The target was a DUF4145 domain-containing protein from Microthrix.

Target sequence: MAPPVVPEAIARDYNEGAFVLDRSPRASAALARRCLEQVLEGYLSATGSDLKKQIDSVKEKVPENVYRGLHGLRTIGNFSVHLNKDTNTGQIVDVEPEEAEWTLEVLDLLFDFLFVAPARAQERIDGVNSKLKASGKPLIE

Starting binder sequence: SRFRELREFKDRLFRLMLEYVRSFLENGGDPDGPEFQEFFDFFEYFDDRLNELWDNDPPDDELDAFLKDLEAFLEEYEARISR

Modelled complex:
Amino acid sequence: MAPPVVPEAIARDYNEGAFVLDRSPRASAALARRCLEQVLEGYLSATGSDLKKQIDSVKEKVPENVYRGLHGLRTIGNFSVHLNKDTNTGQIVDVEPEEAEWTLEVLDLLFDFLFVAPARAQERIDGVNSKLKASGKPLIE
Amino acid sequence: SRFRELREFKDRLFRLMLEYVRSFLENGGDPDGPEFQEFFDFFEYFDDRLNELWDNDPPDDELDAFLKDLEAFLEEYEARISR
């Protein structure tokens, strides 16, 4: 499910979240959120004690299309787990499948930006460098 | 530091959730039923409290009391999964 280039520790929560999405949107959302927090912290140096703060902290570190996906999570309330803390609203709101799906889709964008696209670019550079080396020419760095 | 301890408990809590969900569904459990909902209410409570304690760096006695409750929860459900 996650691209093979994605580190196993990151891919595990994503894959499990995708697997259980139809059976338990709550489980899927929790797994996808932890996956997202690990990516933001581990690969984008995100700061803050909660996901909303972490998303704000990476605005300048990702492409605009990725940030719009992240911003959507921040504003749509894909944090229904945290919304259940508000004892004064009087309502517990279940996570809808669309919210879990949206988090997984944002993770797809992040995986492409952080892992897939760079790996593809490196493969092309390596291929050209192999030919340049065989011809005695300077390599691309 | 107590932050490493909180991180270890967070990892254990999520491992439990994954194993519980897998076991529950494999045994034909109803994810819309009260048993599954009750588990997730506890899971979400403990996860939210871990985040708050991480953010607030509480006194050791407050932290110890919470971690005792969290560990009891983890051990109860880990035993259920093992049966």

All structures and effects on binding were computed rather than measured, with each outcome reflecting how a predictive model judged the interface.

The first mutant applied p.Glu44Arg to the starting binder, which served as the current lead. Glu44, on the binder's second helix, had formed a salt bridge with target Arg26. The mutation was predicted to weaken binding greatly. The mutant could not be placed reliably on the target, probably because reversing the charge turned an attraction to Arg26 into a repulsion.

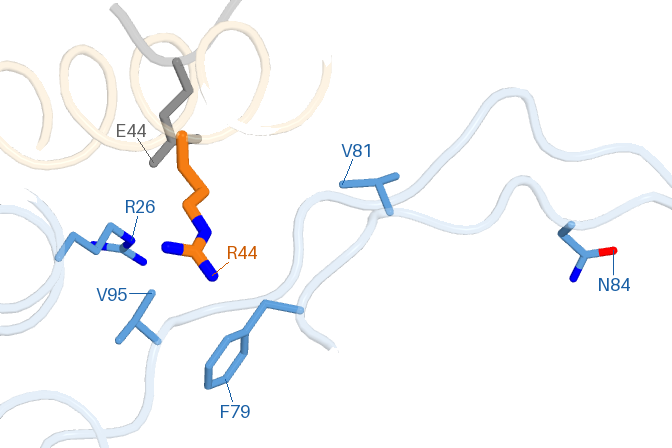
Binder p.Glu44Arg, with the old side chain in gray, the new one in orange, and target Arg26, Phe79, Val81, Asn84 and Val95 in blue. Dashes in these pictures mark polar contacts in a single prediction; the text follows the consensus of the predictions, so the two can differ.

Farther along the second helix, p.Glu52Asp shortened an acidic binder residue that had made no lasting contact with the target. Predicted affinity was essentially unchanged, and the mutation was not kept. Asp52 also stayed clear of the target, so a small difference in reach presumably had little to affect.

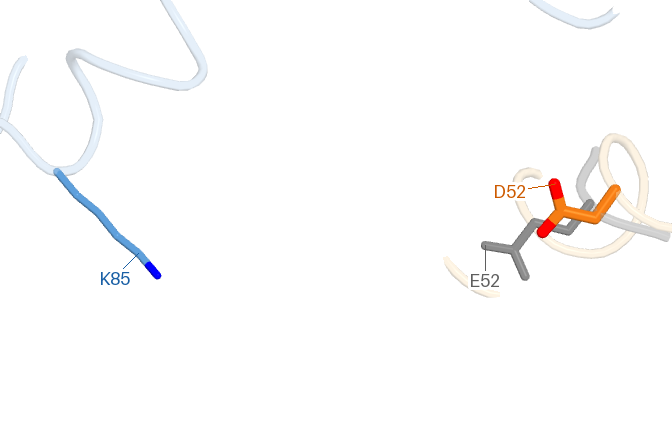
Binder p.Glu52Asp, shown with target Lys85.

The mutation p.Asp48Gly removed a side chain from the binder's second helix, where Asp48 had lacked a regular partner on the target. This mutant performed about as well as the current lead in silico and was set aside. Gly48 found no partner either. Glycine tends to destabilize helices, but no such cost was evident here.

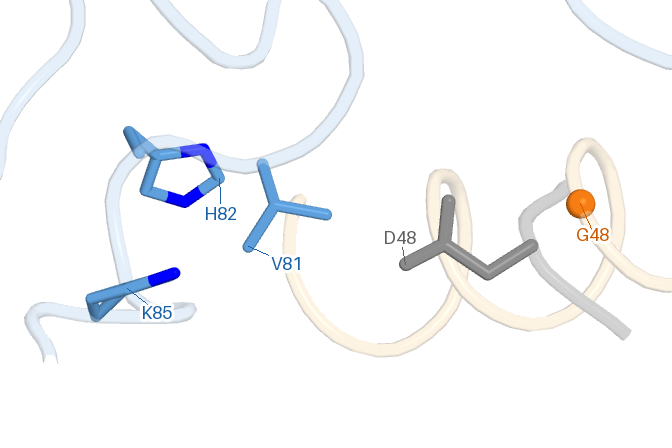
Binder p.Asp48Gly, shown with target Val81, His82 and Lys85.

With p.Phe40His, a smaller, more polar ring replaced a phenylalanine on the second helix that had rested against target Arg26 and Ala27. The mutant came out far behind in the prediction and was dropped. No dependable binding arrangement emerged. Histidine was probably a poor cover for the nonpolar surface formed by the methyl group of Ala27 and the hydrocarbon stem of Arg26.

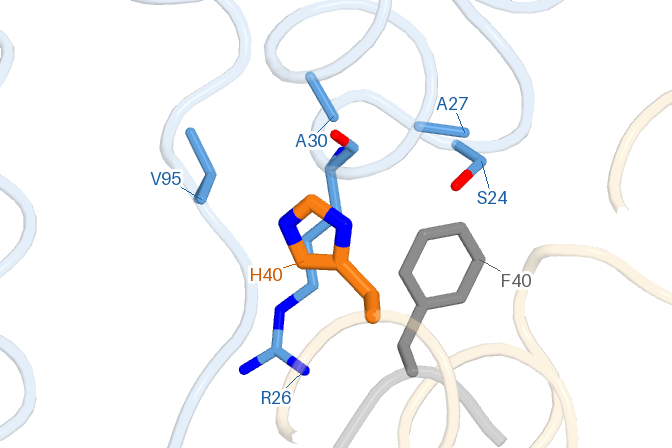
Binder p.Phe40His with target Ser24, Arg26, Ala27, Ala30 and Val95.

Next, p.Asp48Lys reversed the charge of binder Asp48, which had no persistent target contact. The prediction put the mutant level with the current lead, which stayed in place. Lys48 did not engage the target, although binder Leu18 picked up a contact with target Leu31. Together with the glycine result, this suggested that the interface was largely indifferent to position 48.

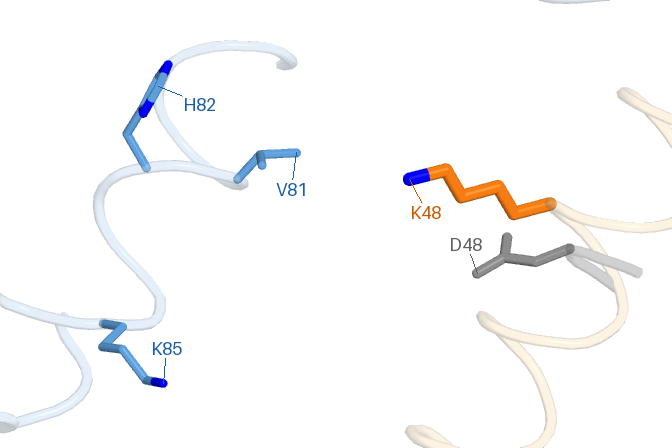
Binder p.Asp48Lys, shown with target Val81, His82 and Lys85.

In p.Glu44Lys, lysine replaced the binder glutamate that had paired with target Arg26. Predicted affinity was much lower, and the mutation was discarded. As with arginine, the complex could not be modelled with confidence. The agreement between the two basic residues pointed to charge, more than side-chain shape, as the likely cause.

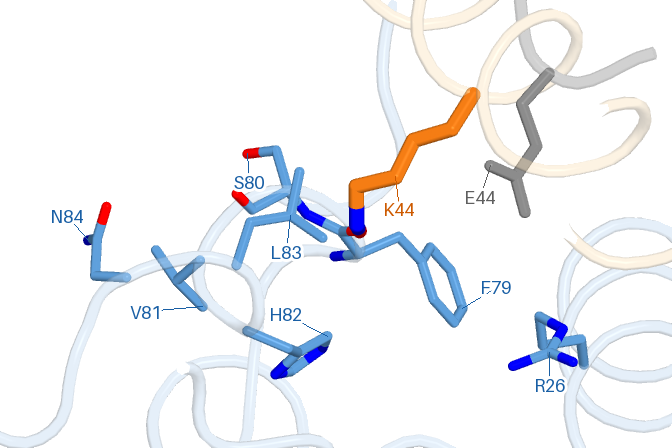
Binder p.Glu44Lys with target Arg26 and the stretch from Phe79 to Asn84.

A combined mutant carried p.Phe14Tyr on the first helix and p.Phe40Lys, p.Phe43Met and p.Asp55Ala on the second. Binder Phe14 had touched target Ala30 and Arg34, Phe40 had covered target Arg26 and Ala27, Phe43 had met target Ala30, and Asp55 had lain against target Ser49 and hydrogen-bonded to it. The combination roughly tied with the current lead in silico and was not adopted.

The binder, however, sat differently on the target. Tyr14 lay against target Ala30, Val81 and His82, Lys40 met target Arg23 and Ser24, Met43 only grazed target Ser24 and Arg26, and Ala55 had no stable contact. New contacts may have offset the lost ones, so the result did not show that lysine suited position 40 in the original arrangement.

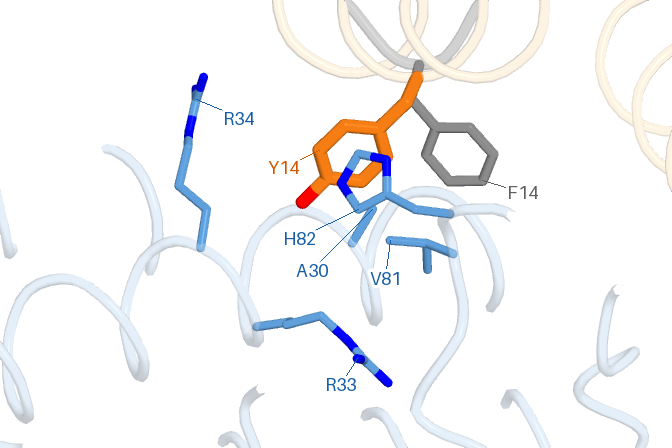
Binder p.Phe14Tyr, with the old binder overlaid on the new pose, beside target Ala30, Arg33, Arg34, Val81 and His82.

On the first helix, p.Asp11Asn neutralized a binder aspartate that had formed a salt bridge with target Arg34. Binding was predicted to stay much the same, and the aspartate was retained. Asn11 hydrogen-bonded to the same arginine, which suggested that a negative charge was dispensable at this position.

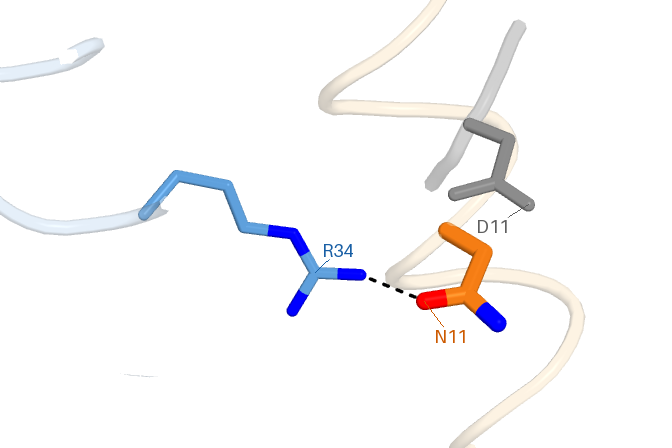
Binder p.Asp11Asn, shown with target Arg34.

The mutation p.Leu25Phe enlarged a hydrophobic residue near the end of the binder's first helix, where leucine had touched target Arg23. It was predicted to strengthen binding, and this mutant became the current lead. Phe25 kept the Arg23 contact and also reached target Val20, while binder Leu18 gained a contact with target Leu31. The broader ring probably covered more of the nonpolar surface offered by the valine and the arginine's stem.

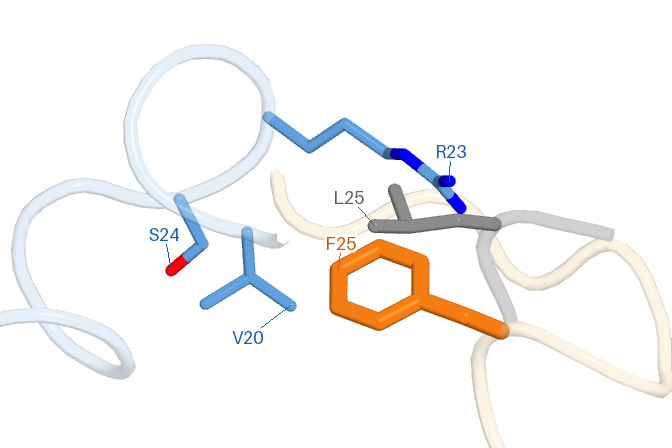
Binder p.Leu25Phe with target Val20, Arg23 and Ser24.

On that background, p.Met17Leu changed a first-helix residue that had been nestled against target Ala30 and Leu31. The mutant outperformed the current lead in silico and replaced it, carrying both Leu17 and Phe25 forward. Leu17 touched the same target residues, and binder Arg22 lost its packing against target Glu16, so the contacts did not explain the gain. Leucine, being less flexible than methionine, may have settled into the hydrophobic patch at a lower cost.

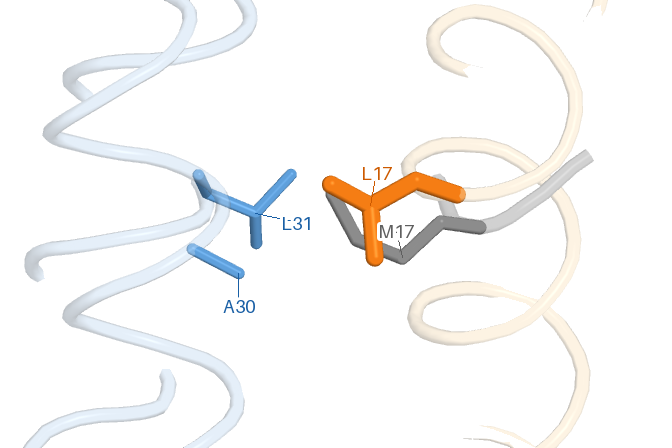
Binder p.Met17Leu with target Ala30 and Leu31.

Tested alone, p.Phe14Tyr added a hydroxyl to a first-helix ring that leaned on target Arg34 in the current lead. Predicted affinity hardly moved, and the mutant was not taken forward. Tyr14 leaned on the same arginine, and binder Arg22 regained its packing against target Glu16. The ring seemed to do the same job with or without the hydroxyl.

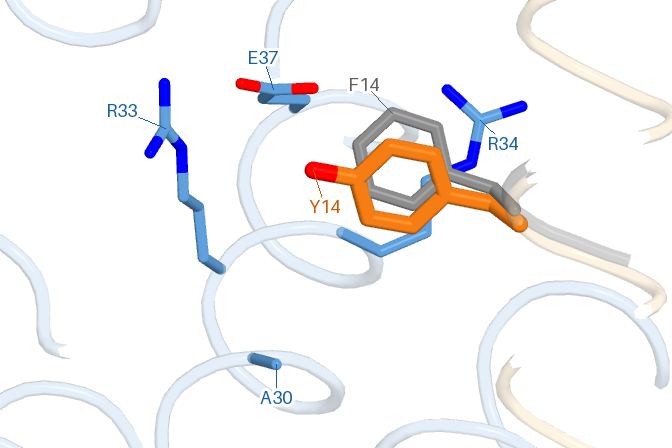
Binder p.Phe14Tyr with target Ala30, Arg33, Arg34 and Glu37.

In the second helix, p.Gln37His replaced a binder glutamine that had hydrogen-bonded to target Arg26. The mutant came out about even in the prediction, so glutamine stayed. His37 preserved the hydrogen bond and added a contact with target Ile92. Either side chain could apparently accept a bond from the arginine, and the extra contact brought no clear benefit.

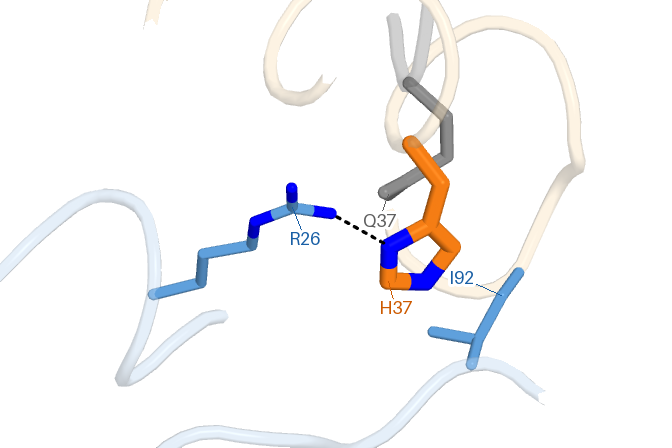
Binder p.Gln37His with target Arg26 and Ile92.

Another mutant combined p.Phe14Gln, p.Leu18Phe, p.Pro31Ile and p.Asp55Asn. On the binder's first helix, Phe14 had contacted target Arg34, and Leu18 had contacted target Arg12, Glu16 and Leu31. Pro31, in the following loop, had brushed target Arg23 and Ser24, while Asp55 had made a hydrogen bond to target Ser49 and a salt bridge with target Lys53. The set underperformed by a wide margin in silico and was abandoned.

Gln14 still lay against target Arg34 and now hydrogen-bonded to it, and Ile31 rested on target Arg23. Phe18 kept target Arg12 and Glu16 but lost Leu31, and Asn55 kept the hydrogen bond but not the salt bridge. Those losses, the missing ring at position 14 or a loop loosened by removing proline could all have contributed, and no single mutation could be blamed.

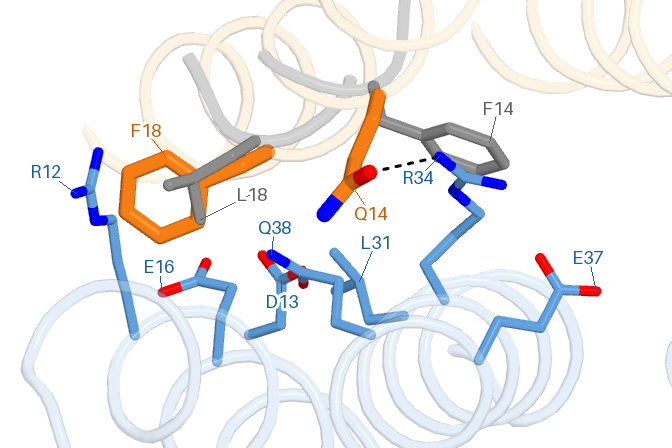
Binder p.Leu18Phe and p.Phe14Gln with target residues including Arg12, Glu16, Leu31 and Arg34.

With p.Leu17Arg, a long charged side chain took the place of the binder leucine that had contacted target Ala30 and Leu31. Predicted affinity was far lower, and leucine was kept. The prediction gave no trustworthy placement for the binder. A patch that accommodated methionine and leucine probably could not bury a charge, and nearby target Arg34 may have added repulsion.

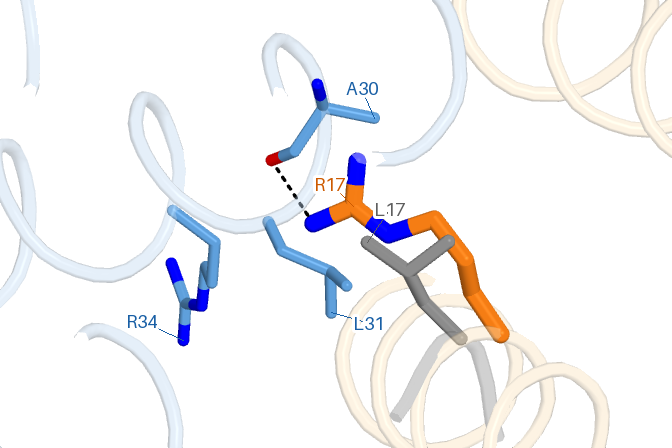
Binder p.Leu17Arg with target Ala30, Leu31 and Arg34.

The mutation p.Glu44Gln swapped the binder glutamate that had bridged to target Arg26 for a neutral residue of similar size. It was predicted to weaken binding sharply and was rejected. Gln44 had no steady partner, and contacts also disappeared between binder Leu17 and target Ala30 and between binder Phe36 and target Ala27. Since a neutral replacement fared poorly, as the basic ones had, this position appeared to need the negative charge itself.

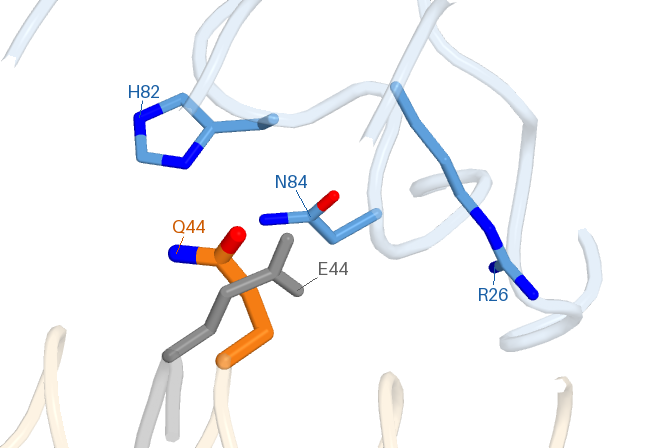
Binder p.Glu44Gln with target Arg26, His82 and Asn84.

In p.Phe40Leu, a smaller aliphatic side chain replaced the binder ring that had covered target Arg26 and Ala27. The mutant roughly matched the current lead in silico and did not displace it. Leu40 held on to Arg26 alone, and binder Val21 also lost touch with target Ala27. Set beside the histidine result, this suggested that nonpolar character mattered more than aromaticity at position 40, at least in this binding arrangement.

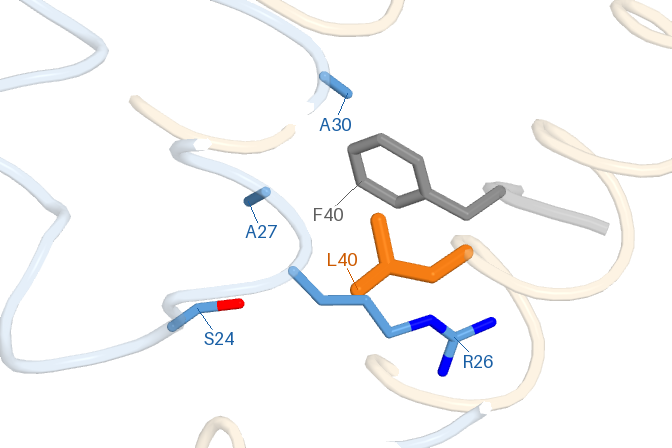
Binder p.Phe40Leu with target Ser24, Arg26, Ala27 and Ala30.

Next, p.Phe25Pro altered the first-helix residue whose ring had spread across target Val20, Arg23 and Ser24. This mutant came out far behind the current lead in the prediction, and phenylalanine remained. Pro25 made only glancing contact with Arg23. Binder Phe14, Val21 and Pro31 gained contacts with target Ala30, Val20 and Arg23, respectively, while binder Leu17, Val21 and Phe36 lost theirs with target Ala30, Ala27 and Ser24. The loss of the large ring was a likely cause, and proline, which lacks a backbone amide hydrogen, may also have distorted the helix.

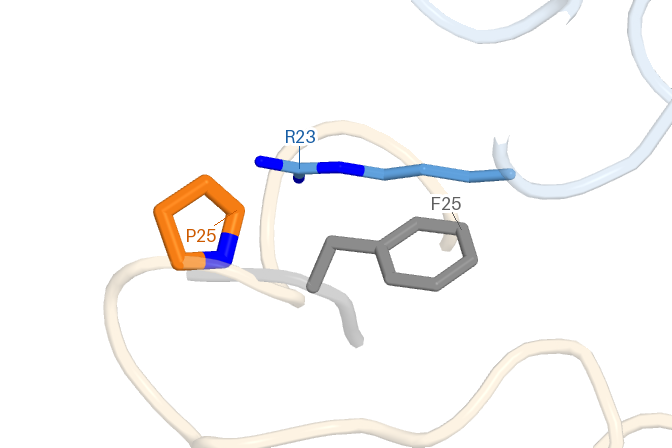
Binder p.Phe25Pro, with the old binder overlaid on the new pose, beside target Arg23.

The mutation p.Asp11Glu lengthened a first-helix acid that only skimmed target Arg34 in the current lead. No appreciable change in binding was predicted, and the mutation was left out. Glu11 made no consistent contact despite its longer reach. As with asparagine earlier, the result suggested that position 11 contributed little.

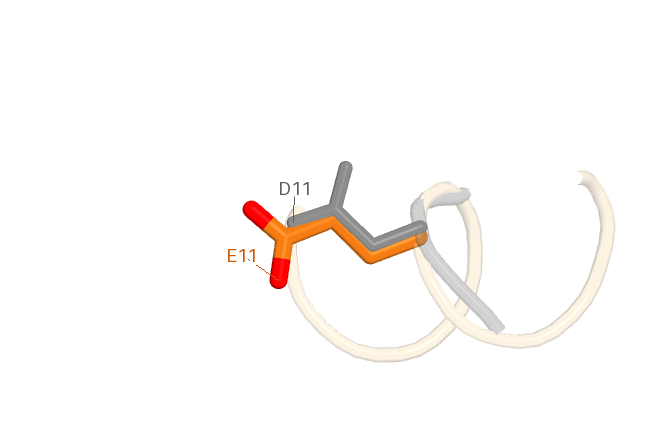
Binder p.Asp11Glu, with no target residue near enough to be drawn.

A further mutant brought together p.Phe14Tyr, p.Leu18Ala, p.Phe40Met and p.Glu52Asp. Binder Phe14 had rested on target Arg34, Leu18 on target Arg12, Glu16 and Leu31, and Phe40 on target Arg26 and Ala27, while Glu52 had no regular partner. Predicted affinity was higher, and the mutant became the current lead with all four mutations.

Tyr14 touched target Ala30 as well as Arg34, Ala18 touched only target Glu16, Met40 preserved the contacts of the ring it replaced, and Asp52 stayed unengaged. Binder Val21, Arg22 and Pro31 gained contacts with target Val20, Phe19 and Arg23, respectively, whereas binder Leu17 lost target Ala30 and binder Phe36 lost target Ala27. A smaller residue at 18 and a more flexible one at 40 may have let the first helix settle closer to the target. The mutations at 14 and 52 had each made little difference alone, but those at 18 and 40 were never isolated, so the gain could be assigned only to the set.

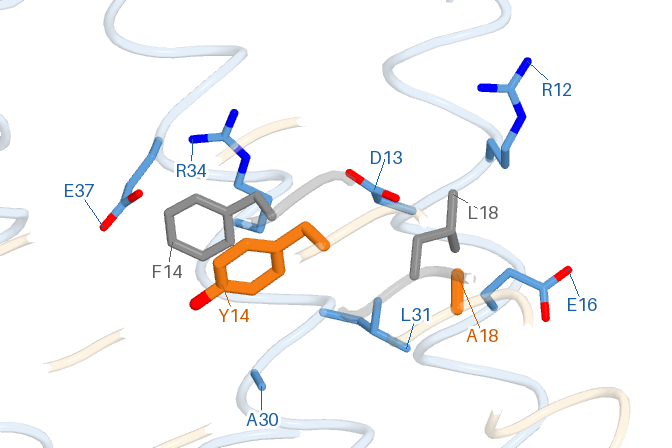
Binder p.Leu18Ala and p.Phe14Tyr with target residues including Arg12, Glu16, Ala30, Leu31 and Arg34.

That mutant was the best design overall. It carried p.Phe14Tyr, p.Met17Leu, p.Leu18Ala, p.Leu25Phe, p.Phe40Met and p.Glu52Asp, had a confidently modelled interface, and came out far ahead of the starting binder in the prediction.

Final binder sequence: SRFRELREFKDRLYRLLAEYVRSFFENGGDPDGPEFQEFMDFFEYFDDRLNDLWDNDPPDDELDAFLKDLEAFLEEYEARISR

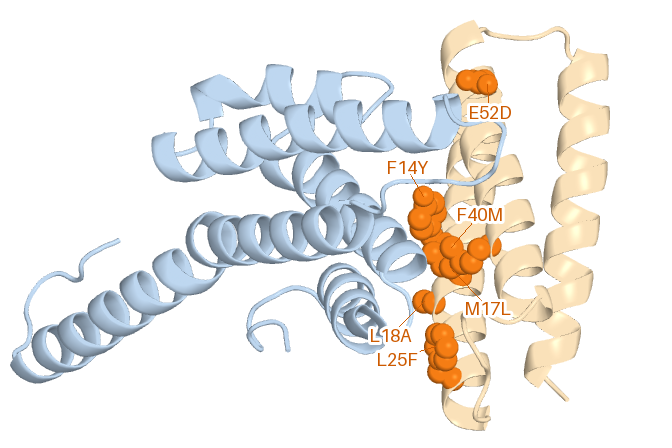
The whole final complex, with the target in pale blue, the binder in pale orange and the side chains that differ from the start as orange spheres.

Taken together, the predictions favored a binder that laid nonpolar side chains over target Val20, Ala27, Ala30 and Leu31 and met target Arg26 with negative charge. Binder Glu44 was the clearest requirement, joined at that arginine by a salt bridge from Asp41, which was never varied, and a hydrogen bond from Gln37, where histidine also served. On the binder's first helix, leucine was preferred at 17 and phenylalanine at 25, while either phenylalanine or tyrosine suited 14. Position 40 accepted the hydrophobic side chains phenylalanine and leucine, and methionine there was favored within a combination that included alanine at 18. Salt bridges from binder Arg7 and Arg22 to target Glu41 and Glu16, respectively, also appeared in the final model, though their value went untested.

Binder positions 11, 48 and 52 tolerated every replacement tried. The changes to avoid, according to the predictions, were neutralizing or reversing the charge at 44 and placing arginine at 17, histidine at 40 or proline at 25.